# Engineering a nanobody against cyanobacterial ribonuclease HII

The site considered here on ribonuclease HII from Cyanophyceae mixes aromatic and aliphatic side chains with charged and amide groups. A binder must cover the nonpolar surface while compensating polar groups for the water they lose. All structures and binding effects described here are computed; none is measured.

Target sequence: MPITPTLEQESRLWQQGLSRVAGVDEVGRGCWAGPVVAAAVVLPPGLAQADQIPLVRDSKTLNARQRQALAPQIMSQCLRWGLGLATVTEIDWLNIQQATYLAMQRALEQVTPWDYALVDGTLSAKTNLGGAWQAIVRGDTQCYSIACAAILAKVSRDQWLSHLGHRYPEYGWERNKGYGTREHQQALQRLGVTPWHRQSFGPIRAIGFGRGKGEPDRC

Starting nanobody: QVQLVESGGGLVQAGGSLRLSCAASGFTIYTYAMAWYRQAPGKEREWVAAIVSSLGVTRYADSVKGRFTISRDNAKNTVYLQMNSLKPEDTAVYYCNVQLFRPGLRVESYWGQGTQVTVSA

Predicted complex (target, then binder):
Amino acid sequence: MPITPTLEQESRLWQQGLSRVAGVDEVGRGCWAGPVVAAAVVLPPGLAQADQIPLVRDSKTLNARQRQALAPQIMSQCLRWGLGLATVTEIDWLNIQQATYLAMQRALEQVTPWDYALVDGTLSAKTNLGGAWQAIVRGDTQCYSIACAAILAKVSRDQWLSHLGHRYPEYGWERNKGYGTREHQQALQRLGVTPWHRQSFGPIRAIGFGRGKGEPDRC
Amino acid sequence: QVQLVESGGGLVQAGGSLRLSCAASGFTIYTYAMAWYRQAPGKEREWVAAIVSSLGVTRYADSVKGRFTISRDNAKNTVYLQMNSLKPEDTAVYYCNVQLFRPGLRVESYWGQGTQVTVSA
């Protein structure tokens, strides 16, 4: 049976009197270039299944045009929504897992106040997100609010990478969004790394150091 | 107005210690990655250490591990760099840095003016 996100977890929390439930997801953990981005989405309490936007589902099953069309609909449905990021520098300083938590913290700060967070994936129980939370494995396929957050994060990060790709057109970022495609790998071999490459990632370390320490990230 | 002000630099003999301070204003340091960098004459600026208070995480460049300790006092909105067992190659201007995040996924980087550390043989 296909897995479609529902409001079951959100409704359980709403029935407990937690009216501001945030769904959280991130995008870009596996990329060779660019930031990791998270989104937080707070839906109106008591939102009915009939009011779910029909195409909201795992962002991997949607094309870019579908995601772009859904994003404004999701934004208009939310009480609040927010984005956060962790820079390439922060990823290299910390590691990708800690940088992802930081992006999530930053997204949740944009939707303050919130009562409870439903967070995609697995997190250490000790992770501080600024309030009460629980992890939902494959949450973007189970929780409607997480699926909404996944789409907002993906659309936003893709736009960011497309803008940056105009400055560095040879790496194919407008198409590959910083992932390690053949085009991206070939550009790295020919031209080397840029300040936007994640120096801590294996494929980038193998090519060499291109990002100057001390240079700020700018988008 | 975001501002970072470094202090605590000076002249010290090899093997000595110094404690640098970076006082921040215009933002609260708690969820931001605060970092120390240094730049020796004729060399590129290099990263030294970073702290993220909200995650309880610190990181160090290999050249300073075991000798330098980054810390913070959130109530004073200040980050510190305790430098022990100083060597002449630690001689540099030390800078504090933060990257602030604004709506729309924009990042702004701010630097202090720097504080000179000179380690004599």

Residues are numbered sequentially along each chain, not by an antibody scheme. In the starting model, the binder's framework helps enclose target Trp93, CDR1 lies near target Arg106, CDR2 meets target Leu94 and Gln105, and CDR3 reaches the strand carrying target Leu85. Each variant is compared with the parent sequence, meaning the best design so far.

1. For the p.Tyr30Met variant, the predicted strength of binding persists. In CDR1, Tyr30 only grazes target Asn128, and methionine finds no steady partner. The backbone hydrogen bond between binder Thr31 and target Arg106 disappears at no evident cost. The parent sequence is retained.

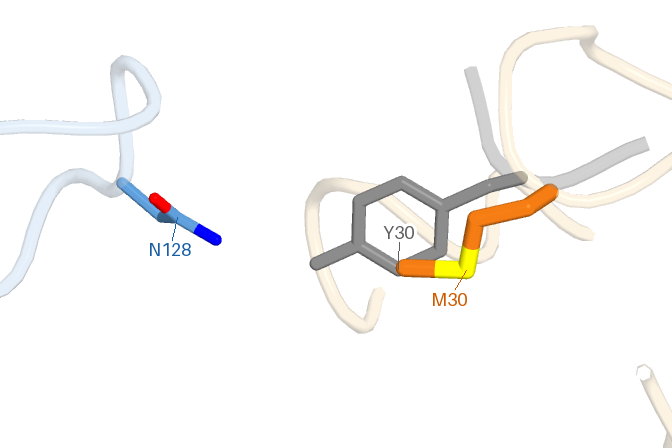
The p.Tyr30Met substitution near target Asn128, with the old side chain in gray, the new one in orange and the target in blue. Dashes in these pictures mark polar contacts in a single prediction; only those that persist from model to model count as bonds in the text.

2. The p.Tyr32Met variant looks like a large improvement in predicted binding. Either side chain at this CDR1 position merely brushes target Arg106. Elsewhere, binder Asn97 settles against target Trp93, and binder Gln99 exchanges its hydrogen bond to target Thr87 for packing against Glu90 and Trp93. Binder Thr31 loses its backbone bond to target Arg106, and binder Val107 leaves target Leu85. The benefit may be indirect, with flexible methionine letting CDR3 sit differently. This variant becomes the parent sequence.

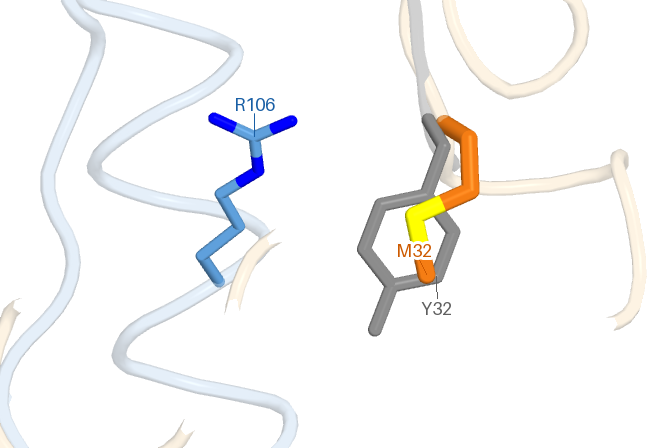
The p.Tyr32Met substitution beside target Arg106.

3. With p.Ser109Asp, the binder is predicted to rank below the parent sequence. Ser109 in CDR3 lightly touches target Arg218, but aspartate forms no steady contact, despite the opposite charges. Among other rearrangements, binder Tyr37 loses a hydrogen bond to target Trp93 and binder Leu55 moves from target Leu102 to Gln98, which may account for the decline.

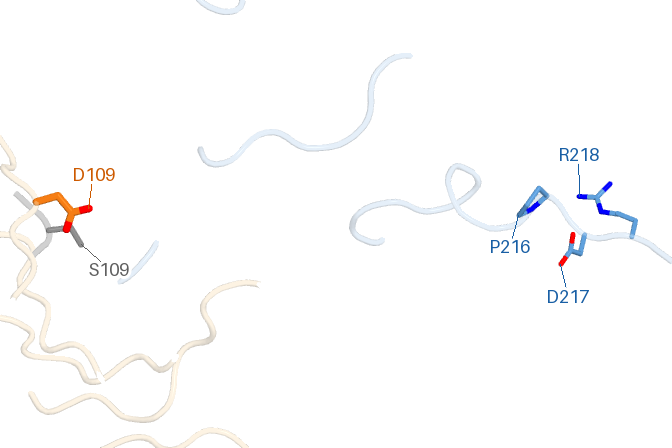
The p.Ser109Asp substitution with target Pro216, Asp217 and Arg218.

4. The p.Val107Glu variant is modelled as a far weaker binder than the parent sequence. Val107 in CDR3 rests against target Thr87 and Cys219, whereas glutamate keeps only Thr87. The pose shifts, and binder Leu105 loses target Val37 and Gly84. A carboxylate, which is costly to remove from water, probably suits the edge of this nonpolar patch poorly.

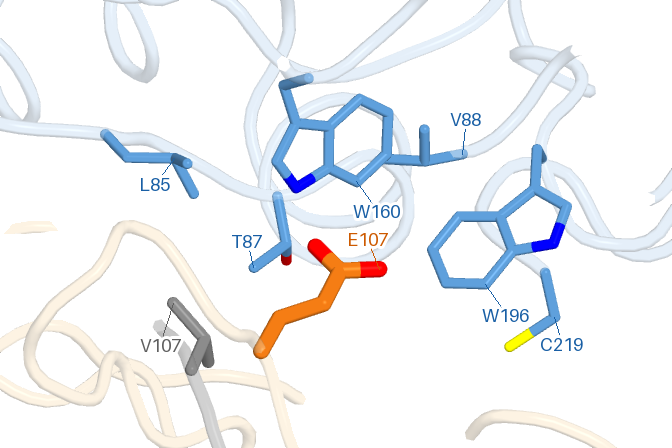
The p.Val107Glu substitution with target residues including Leu85, Thr87 and Cys219.

5. For p.Ala33Arg, the predicted outcome is a large loss of affinity. The methyl group of Ala33 in CDR1 fits against target Glu90 and Trp93. Arginine keeps the tryptophan contact but does not pair with the glutamate. The binder shifts, and its Ala35 and Tyr37 lose their hold on target Trp93. New contacts elsewhere do not compensate, and the position seems too cramped for so long a side chain.

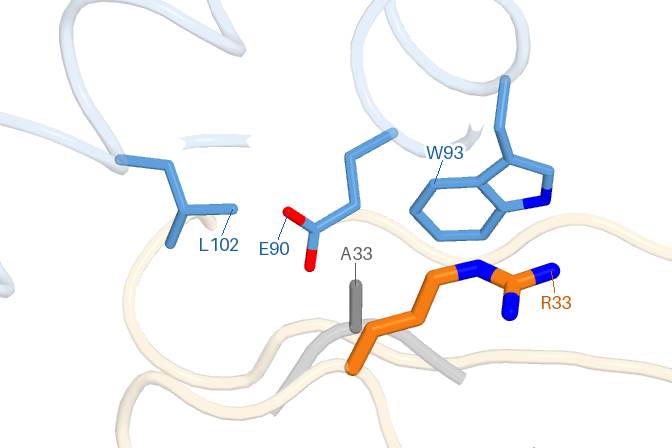
The p.Ala33Arg substitution with target Glu90, Trp93 and Leu102.

6. If the binder undergoes p.Thr31Asn, its complex is expected to form less readily. Thr31 in CDR1 makes glancing contact with target Leu102, Arg106 and Glu109, while asparagine forms a hydrogen bond to Glu109. The contacts do not explain the loss, although in general a new hydrogen bond may only replace one made with water.

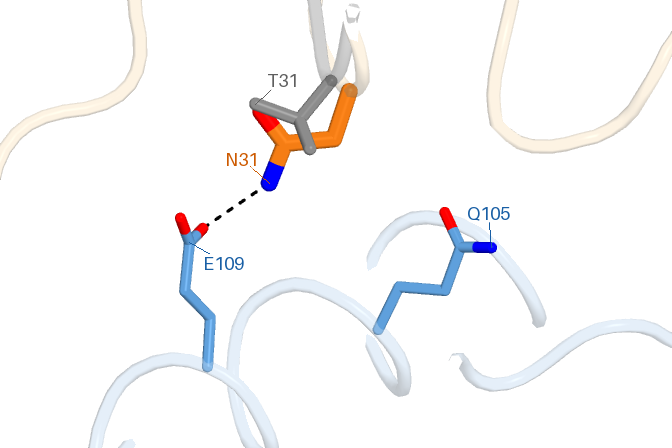
The p.Thr31Asn substitution with target Gln105 and Glu109.

7. For the p.Thr58Glu variant, computed binding strength stays about level. Neither side chain at this CDR2 position engages the target steadily, which probably explains why the charge is tolerated. Binder Tyr30 gains a hydrogen bond to target Asn128 without clear benefit. The parent sequence still carries only p.Tyr32Met.

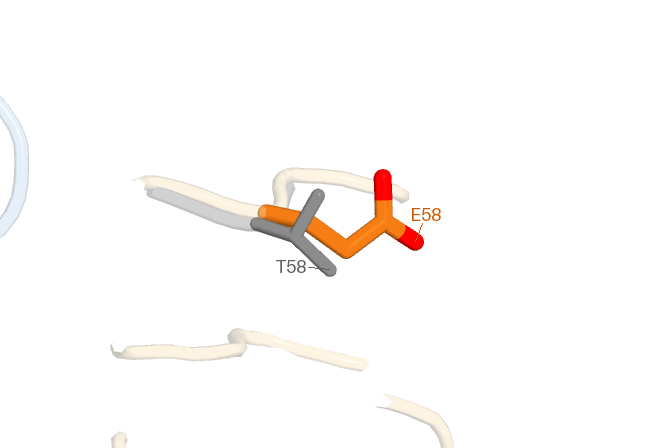
The p.Thr58Glu substitution, with no target residue near enough to draw.

8. The p.Ser54Asn variant looks like a large step backward in predicted binding. Ser54 in CDR2 hydrogen-bonds to target Gln105 and also makes backbone bonds to Gln105 and Asn128. Asparagine keeps none of these, and the packing of binder Asn97 and Gln99 around target Trp93 is lost too. Both residues are polar, so the fit appears to depend on serine's short reach and geometry.

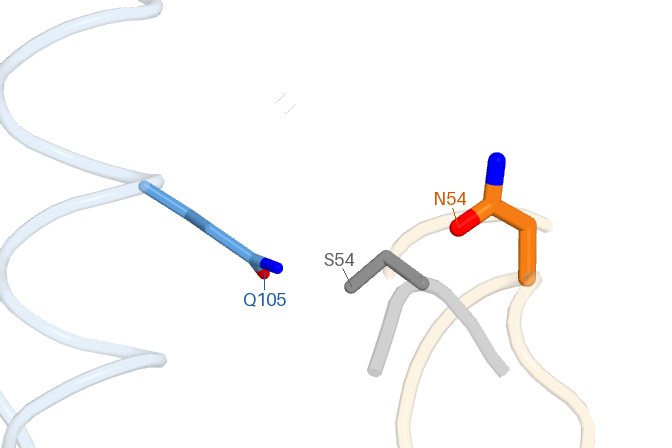
The p.Ser54Asn substitution beside target Gln105.

9. With p.Val52Tyr, the binder ranks below the parent sequence in predicted affinity. Val52 in CDR2 lies against target Leu94. Tyrosine keeps that contact, reaches target Leu102 and hydrogen-bonds to Gln105. However, binder Ser54 loses its own bonds to that glutamine, and binder Ala33 loses target Glu90. The ring seems to gain its contacts at its neighbors' expense.

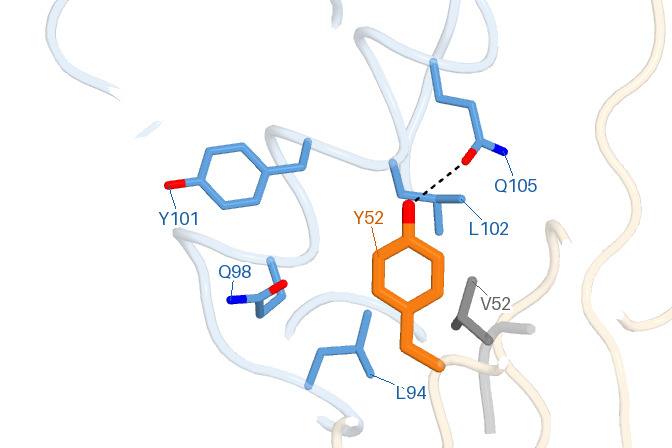
The p.Val52Tyr substitution with target residues including Leu94, Leu102 and Gln105.

10. The p.Leu105Ile variant is predicted to be a weaker binder than the parent sequence. Leu105 in CDR3 nestles against target strand residues Val37, Leu83, Gly84 and Leu85. Isoleucine instead contacts target Trp160 on a helix. Because the side chains are isomers, the difference probably lies in shape: isoleucine branches nearer the backbone.

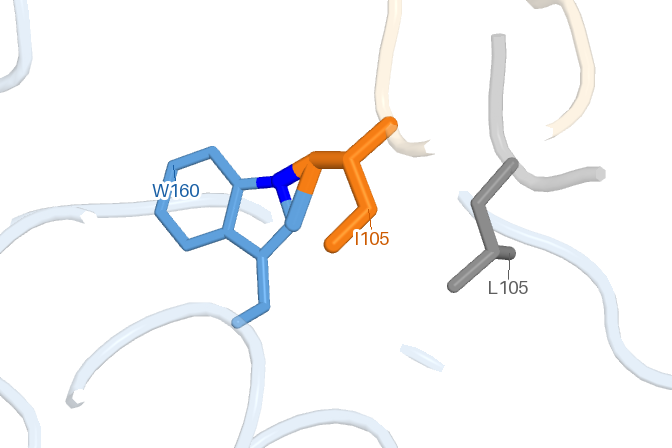
The p.Leu105Ile substitution near target Trp160, with the old binder overlaid on the new pose.

11. For p.Leu105Val, the prediction is a large loss of affinity. Valine gives up leucine's strand contacts and only skims target Trp160, while binder Phe101 loses target Gly84 and Arg106. Valine branches like isoleucine but is shorter, so together these variants suggest that both shape and reach matter.

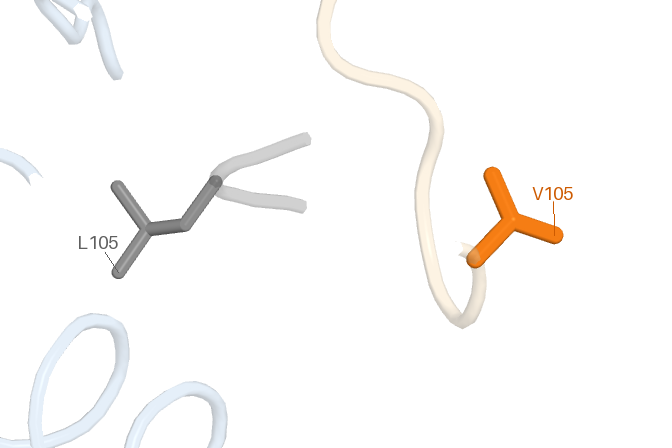
The p.Leu105Val substitution, with the old binder overlaid on the new pose and no target residue near enough to draw.

12. If the binder undergoes p.Phe101Lys, its complex is expected to form far less readily. The Phe101 ring in CDR3 covers target Gly84, Leu85 and Arg106. Lysine makes no lasting contact, and binder Leu105 slips from target Val37 and Gly84. Losing the flat ring and placing a positive charge near arginine may both contribute.

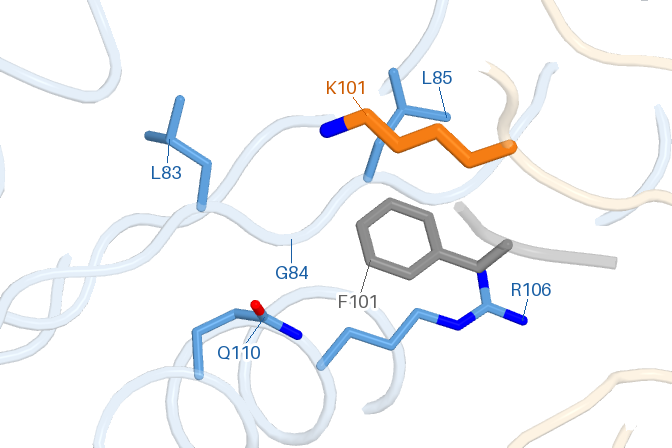
The p.Phe101Lys substitution with target residues including Gly84, Leu85 and Arg106.

13. For the p.Gln99His variant, the predicted strength of binding grows. Histidine preserves this CDR3 position's packing against target Thr89, Glu90 and Trp93 and adds a hydrogen bond to Glu90. Binder Arg59 also gains contact with target Trp93. Imidazole offers both a flat face and a hydrogen-bond donor, which plausibly suits a tryptophan beside a carboxylate. The substitution joins p.Tyr32Met in the parent sequence.

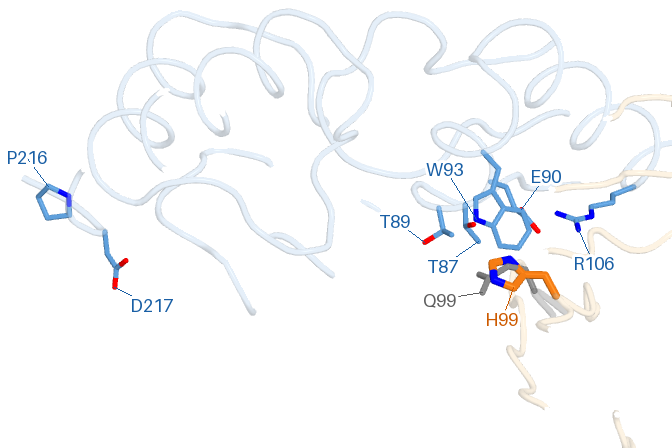
The p.Gln99His substitution with target residues including Thr89, Glu90 and Trp93.

14. The p.Ile29Ser variant looks like an improvement in modelled binding. Ile29 in CDR1 has no steady target contact, and serine only brushes target Glu109. Farther away, binder Leu55 gains packing against target Gln98, as does binder Phe101 against target Gln110. The local contacts explain little, so the effect may be indirect. This substitution is carried forward.

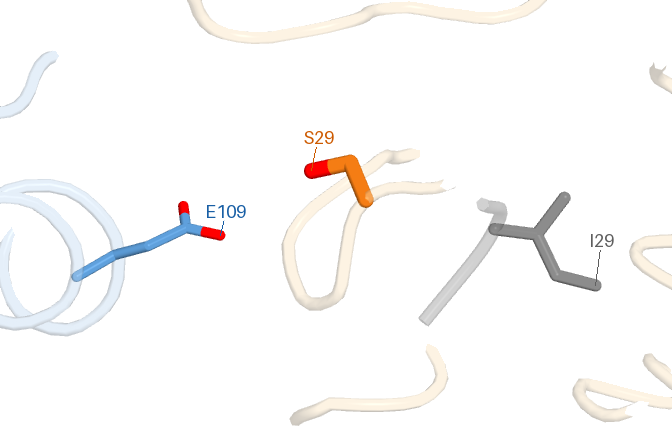
The p.Ile29Ser substitution near target Glu109, with the old binder overlaid on the new pose.

15. With p.His99Gln, the binder is expected to rank below the parent sequence. The restored glutamine only grazes target Thr87, giving up histidine's hydrogen bond to Glu90 and its packing against Thr89, Glu90 and Trp93. A new contact between binder Leu105 and target Trp160 does not compensate. Histidine is thus favored with either isoleucine or serine at binder position 29, and it stays.

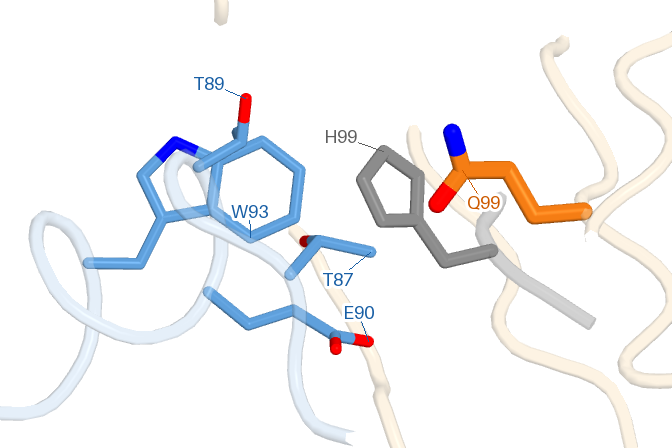
The p.His99Gln substitution with target Thr87, Thr89, Glu90 and Trp93.

16. The p.Phe101Tyr variant is little different from the parent sequence in predicted binding. Tyrosine keeps the ring's contacts with target Gly84, Leu85 and Arg106, trades Gln110 for Leu83, and hydrogen-bonds to the Leu83 backbone. Binder Pro103 and Leu105 also gain contacts. Set beside the lysine variant, this suggests that the ring matters and the hydroxyl adds little. Phenylalanine is retained.

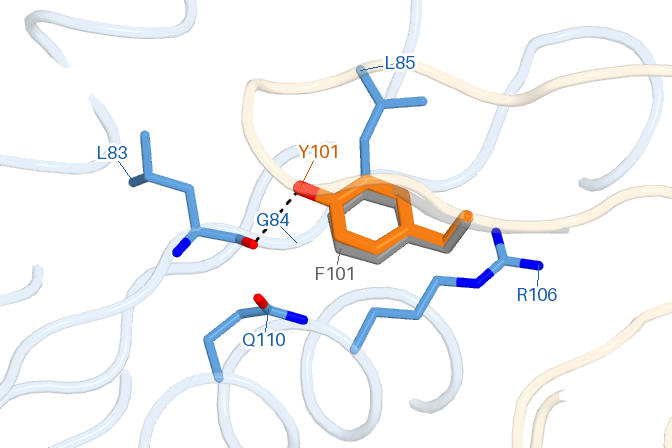
The p.Phe101Tyr substitution with target Leu83, Gly84, Leu85, Arg106 and Gln110.

The best design combines p.Ile29Ser, p.Tyr32Met and p.Gln99His. It is predicted to bind far better than the starting nanobody, and its interface is modelled with confidence.

Final sequence: QVQLVESGGGLVQAGGSLRLSCAASGFTSYTMAMAWYRQAPGKEREWVAAIVSSLGVTRYADSVKGRFTISRDNAKNTVYLQMNSLKPEDTAVYYCNVHLFRPGLRVESYWGQGTQVTVSA

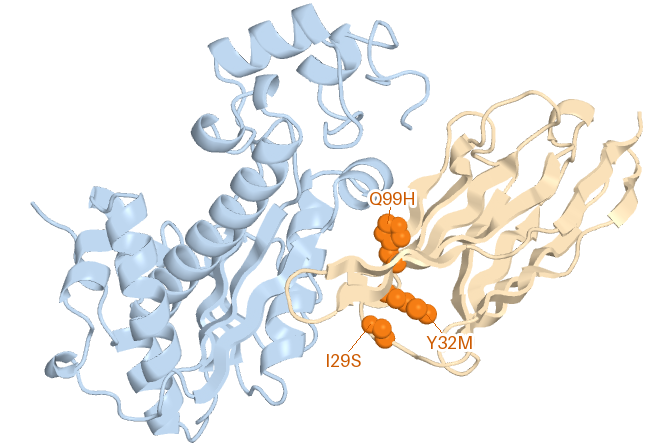
The final complex, with the target in pale blue, the binder in pale orange and the side chains that differ from the start as orange spheres.

The predictions favor a binder that surrounds target Trp93 with small residues (Ala33, Ala35, Ala50) and framework aromatics (Tyr37, Trp47), while binder His99 packs there and bonds to target Glu90. Along the target's strands, they favor an aromatic ring at binder position 101, leucine at 105 and nonpolar valine at 107. Near target Gln105, they favor the binder's short, polar Ser54 beside a compact Val52. Binder Met32 and Ser29 appear to help indirectly. The changes to avoid are added bulk at binder positions 33, 52 and 54, branching near the backbone at 105, asparagine at 31, lysine at 101, and acidic side chains at 107 and 109.